# Varying a minibinder against a Bacteroidales N-acetyltransferase

The target is an N-acetyltransferase family protein from Bacteroidales, possibly a single domain of it.

Target sequence: MKIREVRTDDAKEIAEIYNHYVRTSTVTFDTVIATEEMTRNRIEAIASRYPYYVCEDEGRVVGYAYAHEWKGRGAYHNTLEASAYVLDGMTGRGIGRKLMECLIDDCRKRGFHALIACITTGNEASERMR

Starting binder sequence: GKEMLNRRGFAFLYDKNGNELVGMEVPPDFDARAKDMEIPMLDNGKLVVKDGQPYIIKDGKEIPLSPEDQKDLAKLIVQINEFLDRFR

Here is the predicted structure of the unmutated complex.
């Protein structure tokens, strides 16, 4: 199991993880299914400015996390917002924690000092996050 | 049927030297306007608000904060509430 920077070739697997949660979410904000092309474009837009990492296990992307600027007001105080998603069925292995630790460390090195994160998994009962 | 979606919020704040001032899971009943609240941190410290003023306690003691860190802490509390409003 390995944490690495995202590549545009990860787009298909990232879209599949995201779309699983869109299809199973009761949250009204996540109604649009992401295509591979949309996901590739988002990877390029985010990773050019902010940390974006994947967790790879046996050649498969099993989780991802990225940061972006807090809505206008956070940029002055170097606050980032982060999202992390773990492939359903991969909970309890510390994937979300490892992704977030890596993301946080990168954010600090880039001079950001505040982070608010949302971590999404597909199994509440088995998830252990820090 | 649909699977249960597990979403957990976390907030972190660091000083200018990279030391962690806040690292906590955000409770679902967090309210930035509360005059009094206590929130346990991941490192066994806590974020305390008393009479509307936030403090950080580590090892049972209030830690000193620079004026800049105090402002960033107050802003973080507001930002957490804005974050939660997206899910309420």
């Amino acid at each position: 199991m390995k944490i690495r920077e995202v590549r545009t070739d990860d787009a298909k697997e990232i879209a599949e993880i995201y779309n699983h949660y869109v299809r199973t979410s009761t949250v009204t904000f996540d109604t649009v299914i992401a295509t591979e092309e949309m996901t590739r474009n988002r990877i390029e837009a985010i990773a050019s400015r902010y940390p974006y990492y994947v967790c790879e296990d046996e050649g498969r992307v099993v989780g991802y996390a990225y940061a972006h600027e807090w809505k206008g007001r956070g940029a002055y105080h170097n606050t980032l917002e982060a999202s992390a998603y773990v492939l359903d069925g991969m909970t309890g292995r510390g994937i979300g924690r490892k992704l977030m630790e890596c993301l946080i460390d990168d954010c600090r090195k880039r001079g950001f000092h505040a982070l608010i994160a949302c971590i999404t998994t597909g199994n509440e009962a088995s998830e252990r996050m820090r | 049927g649909k699977e249960m979606l597990n979403r957990r919020g976390f907030a972190f704040l660091y000083d200018k030297n990279g030391n962690e001032l806040v690292g906590m899971e955000v409770p679902p009943d967090f309210d930035a306007r509360a005059k009094d609240m206590e929130i346990p941190m991941l490192d066994n410290g806590k974020l305390v608000v008393k009479d509307g003023q936030p403090y950080i306690i580590k090892d049972g003691k209030e830690i000193p904060l620079s004026p800049e860190d105090q402002k960033d802490l107050a802003k973080l509390i507001v930002q957490i509430n804005e974050f939660l409003d997206r899910f309420r």

Every structure and effect described here comes from computational prediction rather than measurement.

## Step 1: Gln79→Met

Gln79→Met leaves predicted affinity about the same, so the starting design remains the incumbent. On the binder's helix, glutamine rests against target Trp70 and hydrogen-bonds to target Thr79. Methionine loses that bond but also reaches target Tyr76 and Ile116, so added hydrophobic contact may offset the loss.

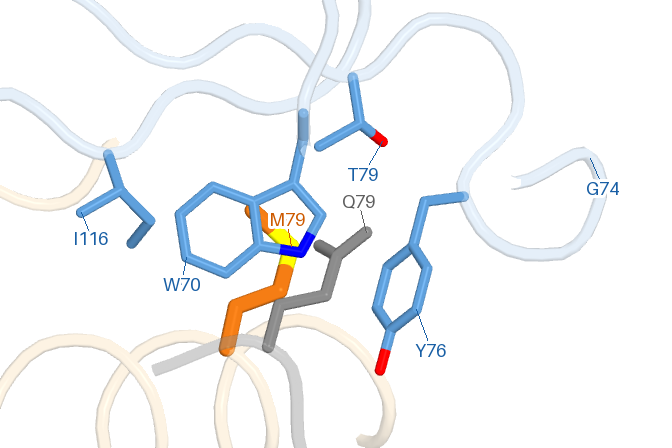
Gln79→Met, with the old side chain gray, the new one orange, and target residues including Trp70 and Thr79 blue. These views use one predicted model apiece and draw its polar contacts as dashes; a bond that most other predictions lack is treated as absent in the text.

## Step 2: Arg8→Lys

With Arg8→Lys, predicted affinity falls sharply. Arg8, in the binder's first strand, pairs its backbone with target Ile119 and lies against target Met129. Lysine keeps the charge, but the variant cannot be placed reliably, leaving the cause unclear.

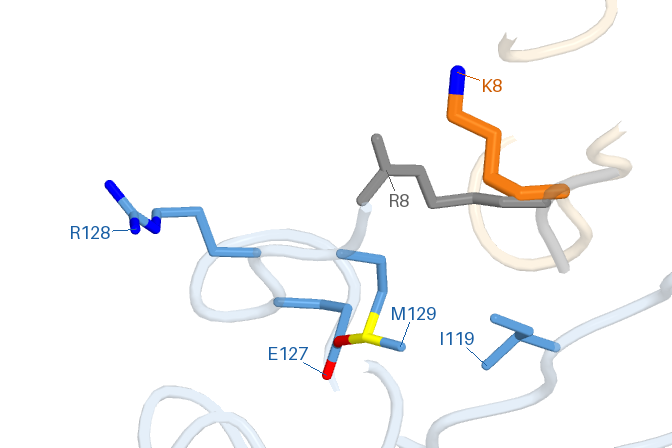
Arg8→Lys overlaid on the incumbent's pose, near target Ile119 and Met129.

## Step 3: Asn6→Gln

Asn6→Gln makes little predicted difference and is not kept. This binder loop residue bonds to target Thr121 through its backbone, which it can do with either amide side chain.

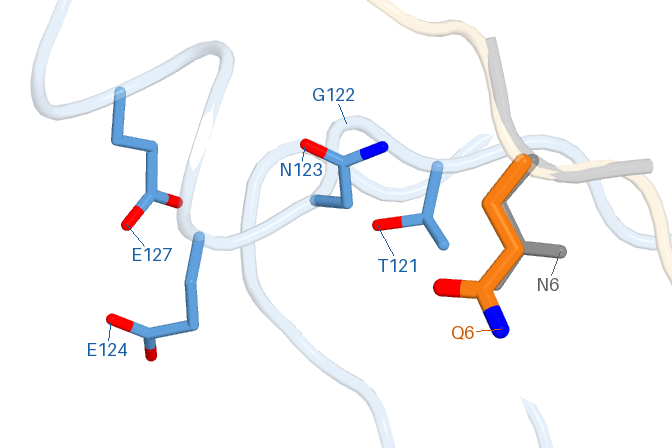
Asn6→Gln beside target Thr121, Gly122 and Asn123.

## Step 4: Arg7→Pro

Arg7→Pro is expected to hurt. Arginine, in the first strand, lies against target Cys118 and Thr120, which proline only grazes. Binder Asn6 also loses its backbone bond to target Thr121, suggesting that the rigid ring disturbs the neighboring backbone.

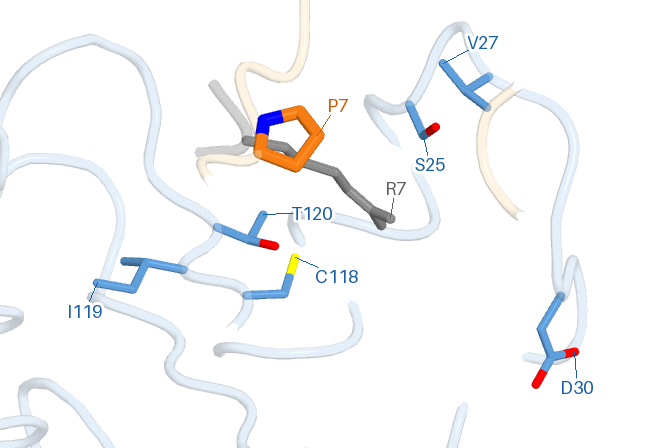
Arg7→Pro beside target Cys118, Ile119 and Thr120.

## Step 5: Arg7→Leu + Gly18→Ile + Lys75→Trp + Glu82→Gln

Predicted affinity is much lower with these four mutations. Of the original residues, only Arg7 makes substantial contact; loop residue Gly18 skims target Arg108, while helix residues Lys75 and Glu82 skim target His77 and Trp70, respectively. No dependable binding arrangement emerges, and no single mutation can be blamed.

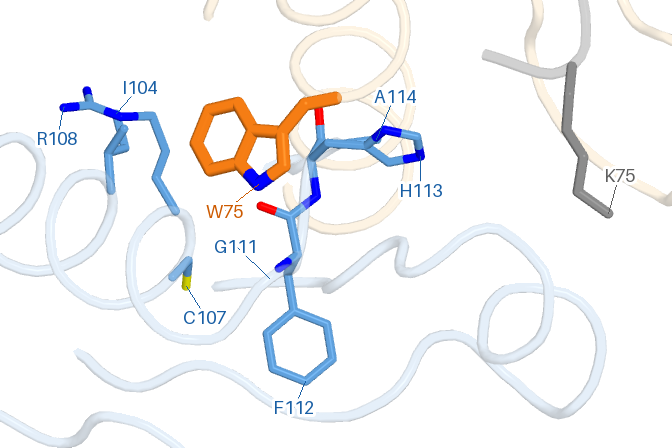
Lys75→Trp overlaid on the incumbent's pose, with target Arg108, Phe112 and His113.

## Step 6: Asn6→Gly

Asn6→Gly raises predicted affinity greatly, and this variant becomes the incumbent. The backbone bond to target Thr121 is now joined by bonding to target Gly122, and binder Phe87 gains contact with target Phe29. Glycine can adopt backbone angles that are difficult for other residues, which may let the two loops fit more closely.

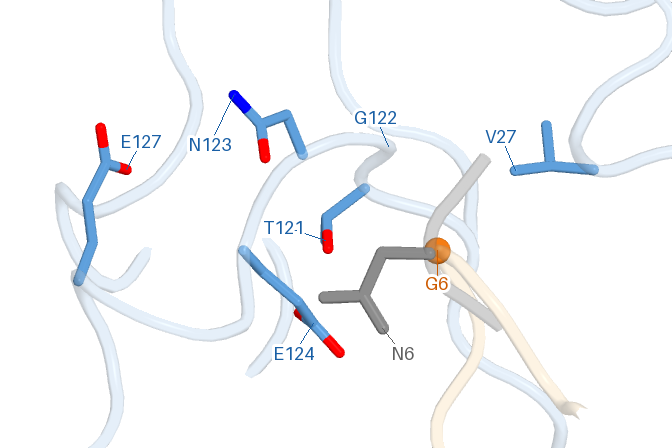
Asn6→Gly beside target Thr121 and Gly122.

## Step 7: Arg7→Leu

The modelled interface deteriorates badly with Arg7→Leu alone. In the new incumbent, arginine touches target Val27 and Cys118 and hydrogen-bonds to the Val27 backbone. Leucine preserves the packing but has no side-chain donor, so the missing bond is a likely cause.

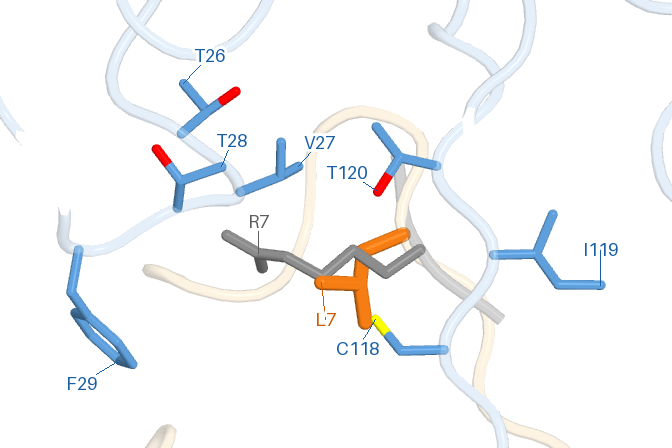
Arg7→Leu with target Val27 and Cys118.

## Step 8: Tyr14→Gln

Tyr14→Gln is expected to hurt considerably. This first-strand tyrosine sits against target Ile104, Arg108 and His113. Glutamine keeps the backbone pairing and adds hydrogen bonding to the target's Phe112 backbone, but retains only the Arg108 packing. Polar bonds apparently cannot replace the ring's broad surface.

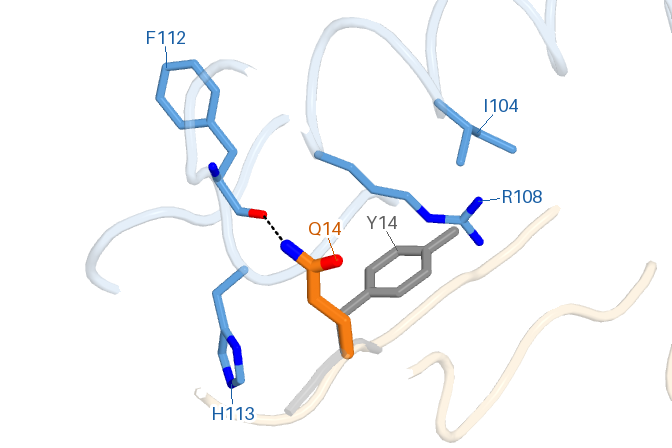
Tyr14→Gln among target Ile104, Arg108, Phe112 and His113.

## Step 9: Leu13→Thr

Predicted affinity falls steeply with Leu13→Thr. The binder's strand exchanges leucine's contact with target Ala114 for a hydrogen bond to the backbone of target His113. Covering alanine's methyl group seems to matter more than the added bond.

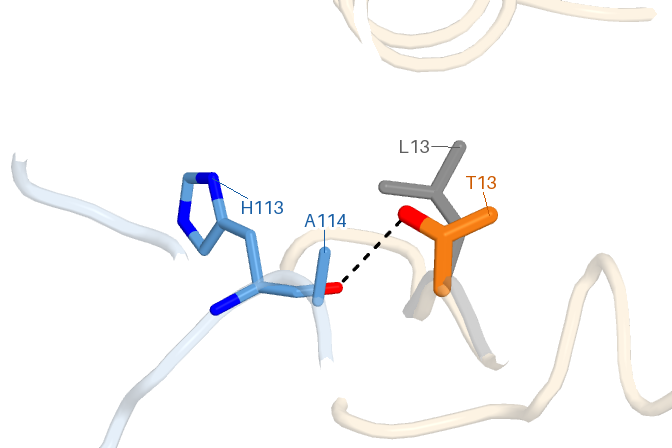
Leu13→Thr beside target His113 and Ala114.

## Step 10: Phe10→Ile

Phe10→Ile gives a far lower predicted affinity. Both strand residues pair with the backbone of target Ala117 and touch target Ile119, although elsewhere binder Lys75 loses contact with target Tyr76. The local contacts do not explain so large an effect.

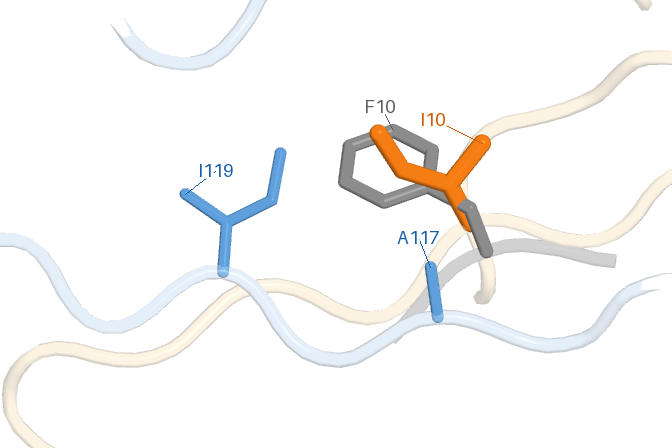
Phe10→Ile beside target Ala117 and Ile119.

## Step 11: Phe10→Ile + Tyr14→His + Arg86→Met + Phe87→Ile

Under this combination, the modelled interface deteriorates severely. Histidine lacks tyrosine's contact with target Ile104. On the helix, neutral methionine gives up Arg86's salt bridge to target Glu81, while Ile87 still meets target Phe29. Phe10→Ile keeps its contacts but is already costly alone, so the share of the others is unknown.

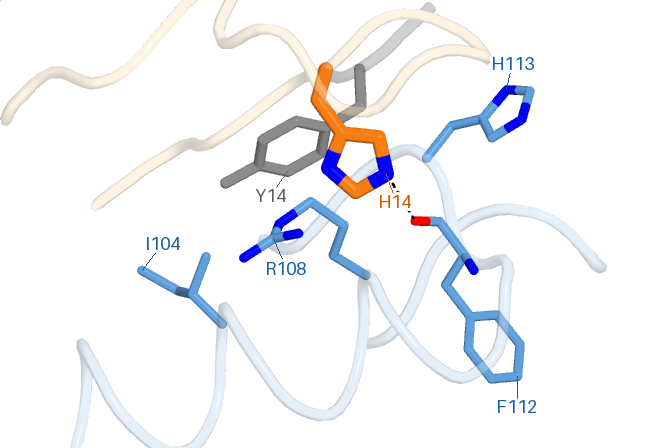
Tyr14→His among target Ile104, Arg108, Phe112 and His113.

## Step 12: Gln79→Val

Gln79→Val lowers predicted affinity substantially. Valine still touches target Trp70, Tyr76, Thr79 and Ile116, but cannot hydrogen-bond to Thr79. Methionine loses that bond without penalty in the starting design, so valine's short, branched shape, which suits helices poorly, may be the greater problem.

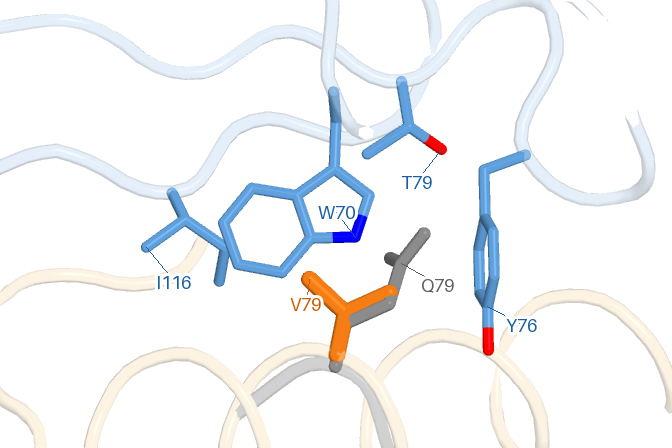
Gln79→Val among target Trp70, Tyr76, Thr79 and Ile116.

## Step 13: Gly6→Asp

With Gly6→Asp, predicted affinity is much lower. The binder loop loses its backbone bond to target Gly122, and binder Arg7 no longer bonds to target Val27. This fits the idea that glycine's flexibility supports the incumbent's loop arrangement.

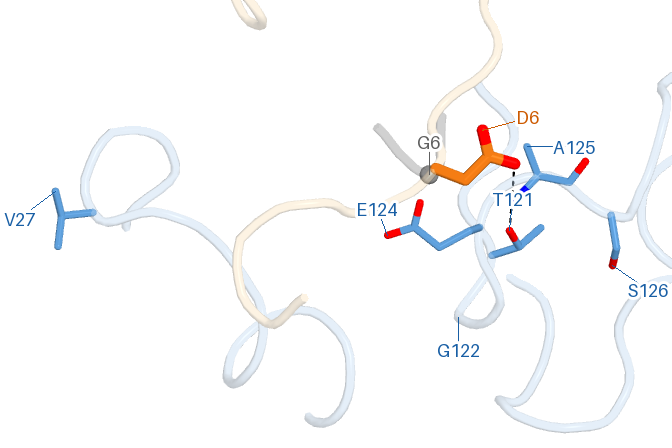
Gly6→Asp near target Val27, Thr121 and Gly122.

## Step 14: Ala11→Leu

Ala11→Leu is expected to hurt a great deal. At this strand position, both residues only brush target Leu115 and Ile116, so the extra bulk adds little contact. Binder Arg7 loses its packing against target Val27, but the contacts offer no clear explanation.

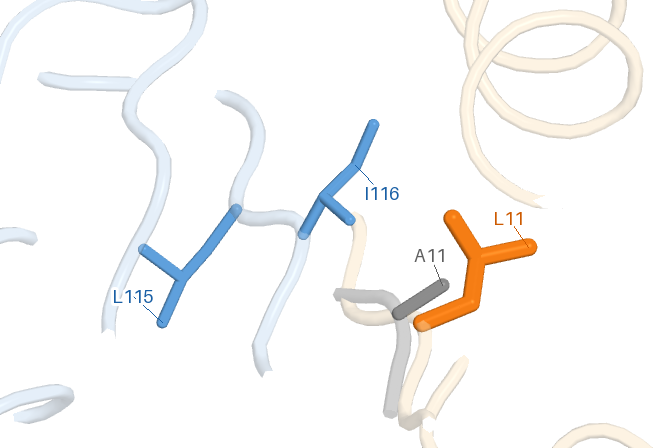
Ala11→Leu beside target Leu115 and Ile116.

## Step 15: Ala11→Phe

Predicted affinity falls heavily with Ala11→Phe. The ring reaches target Ile116, but the binder shifts: its Leu76 leaves that same residue, its Phe12 stops packing against target Leu115, and its Arg7 loses the bond to target Val27. Together with step 14, this suggests little room at position 11.

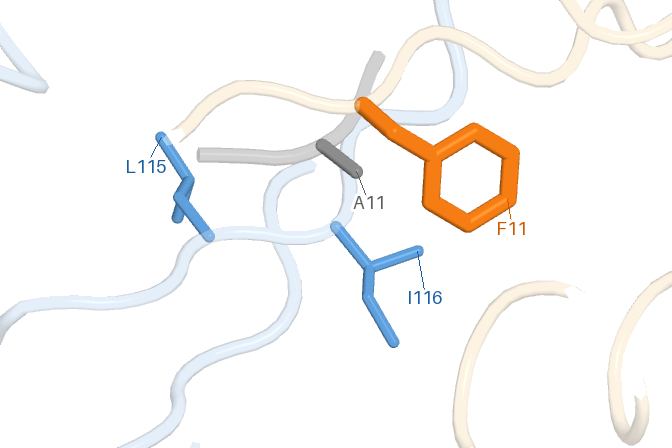
Ala11→Phe beside target Leu115 and Ile116.

## Step 16: Glu3→Asn + Gly6→Asn + Arg7→Lys + Gly23→Arg

The modelled interface improves with this set, and all four mutations pass into the incumbent. The binder repositions, and Lys7 hydrogen-bonds to target Thr120, replacing arginine's bond to target Val27. Asn3 in the loop and Arg23 in the second strand, at positions previously without steady contact, lightly touch target Thr26 and the target's Glu101/Ile104 patch, respectively.

Restoring Asn6 gives up the bond to target Gly122, so glycine appears dispensable in this setting. The gain cannot be assigned to any one mutation.

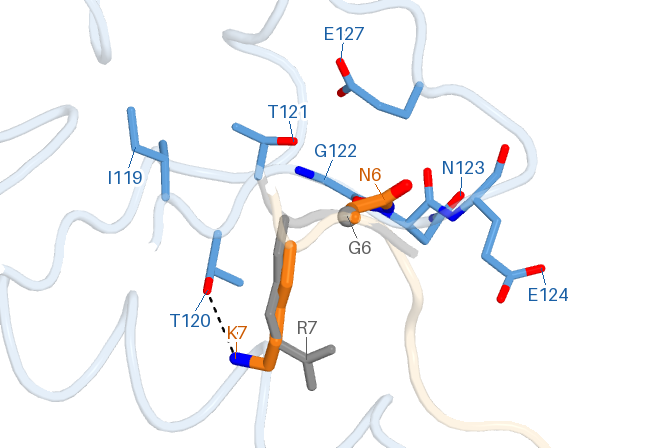
Gly6→Asn + Arg7→Lys near target Thr120, Thr121 and Gly122.

## Step 17: Tyr14→Leu

Predicted affinity is lower with Tyr14→Leu. Leucine maintains backbone pairing with target His113 and contact with target Arg108, but misses target Ile104, as glutamine and histidine do. Hydrophobicity seems insufficient without tyrosine's reach.

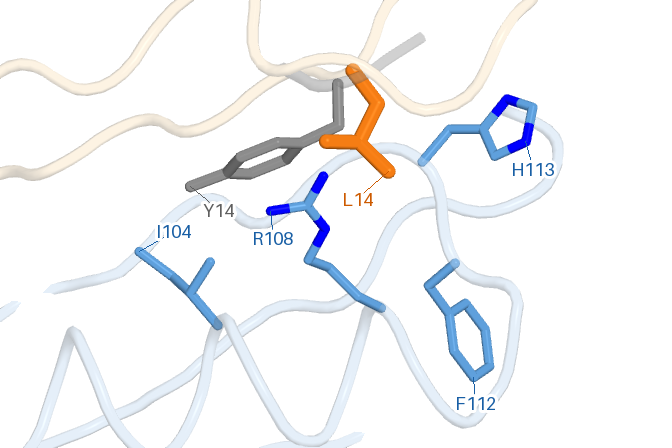
Tyr14→Leu among target Ile104, Arg108 and His113.

## Step 18: Gly9→Phe

Gly9→Phe is expected to help and is carried forward. Glycine hardly meets target Ala117, whereas phenylalanine settles against target Cys118. Binder Phe83 adds contacts with target Glu81 and Ala117, and binder Phe87 with target Cys118. The ring may fill a gap where the binder's strand and helix meet the target.

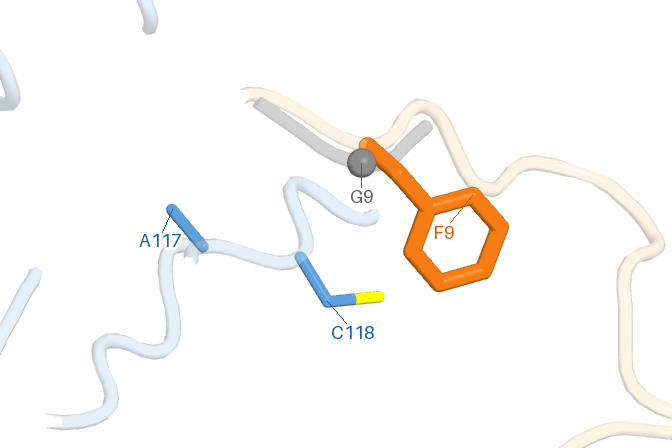
Gly9→Phe beside target Ala117 and Cys118.

## The final design and what the target favors

The best design comes from step 18, with predicted affinity far higher than the start and a confidently modelled interface. It carries Glu3→Asn + Arg7→Lys + Gly9→Phe + Gly23→Arg, with position 6 back at asparagine.

Final binder sequence: GKNMLNKRFFAFLYDKNGNELVRMEVPPDFDARAKDMEIPMLDNGKLVVKDGQPYIIKDGKEIPLSPEDQKDLAKLIVQINEFLDRFR

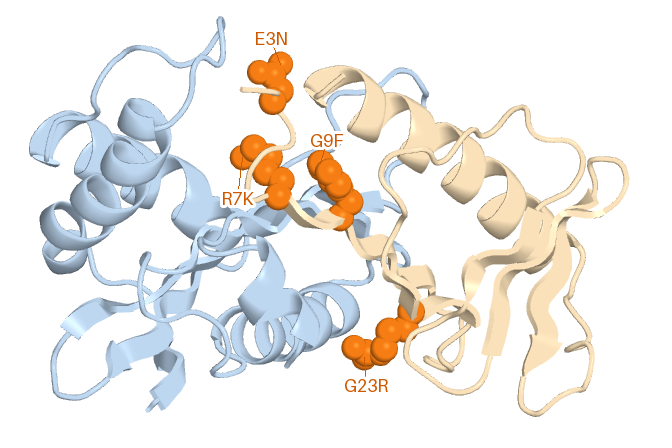
The final complex, with the target pale blue, the binder pale orange, and side chains that differ from the start as orange spheres.

The predictions favor a binder strand whose residues 8, 10, 12 and 14 pair with the backbone of target Ile119, Ala117, Leu115 and His113. Along it, they prefer a long hydrogen-bond donor at 7, arginine at 8, phenylalanine at 9 and 10, small alanine at 11, leucine at 13, and a tyrosine at 14 that joins binder Phe12 against target Ile104. Glycine is favored at loop position 6 in the starting background, though asparagine serves in the final one.

On the binder's helix, the favored design covers target Ile116 with hydrophobic Leu76, Ile80 and Phe83 and pairs Arg86 with target Glu81, although none of these is varied alone. Position 79 accepts a long, unbranched glutamine or methionine.

The predictions argue against aspartate at 6, proline or leucine at 7, lysine at 8, isoleucine at 10, bulk at 11, valine at 79, and trading packing at 13 or 14 for extra hydrogen bonds.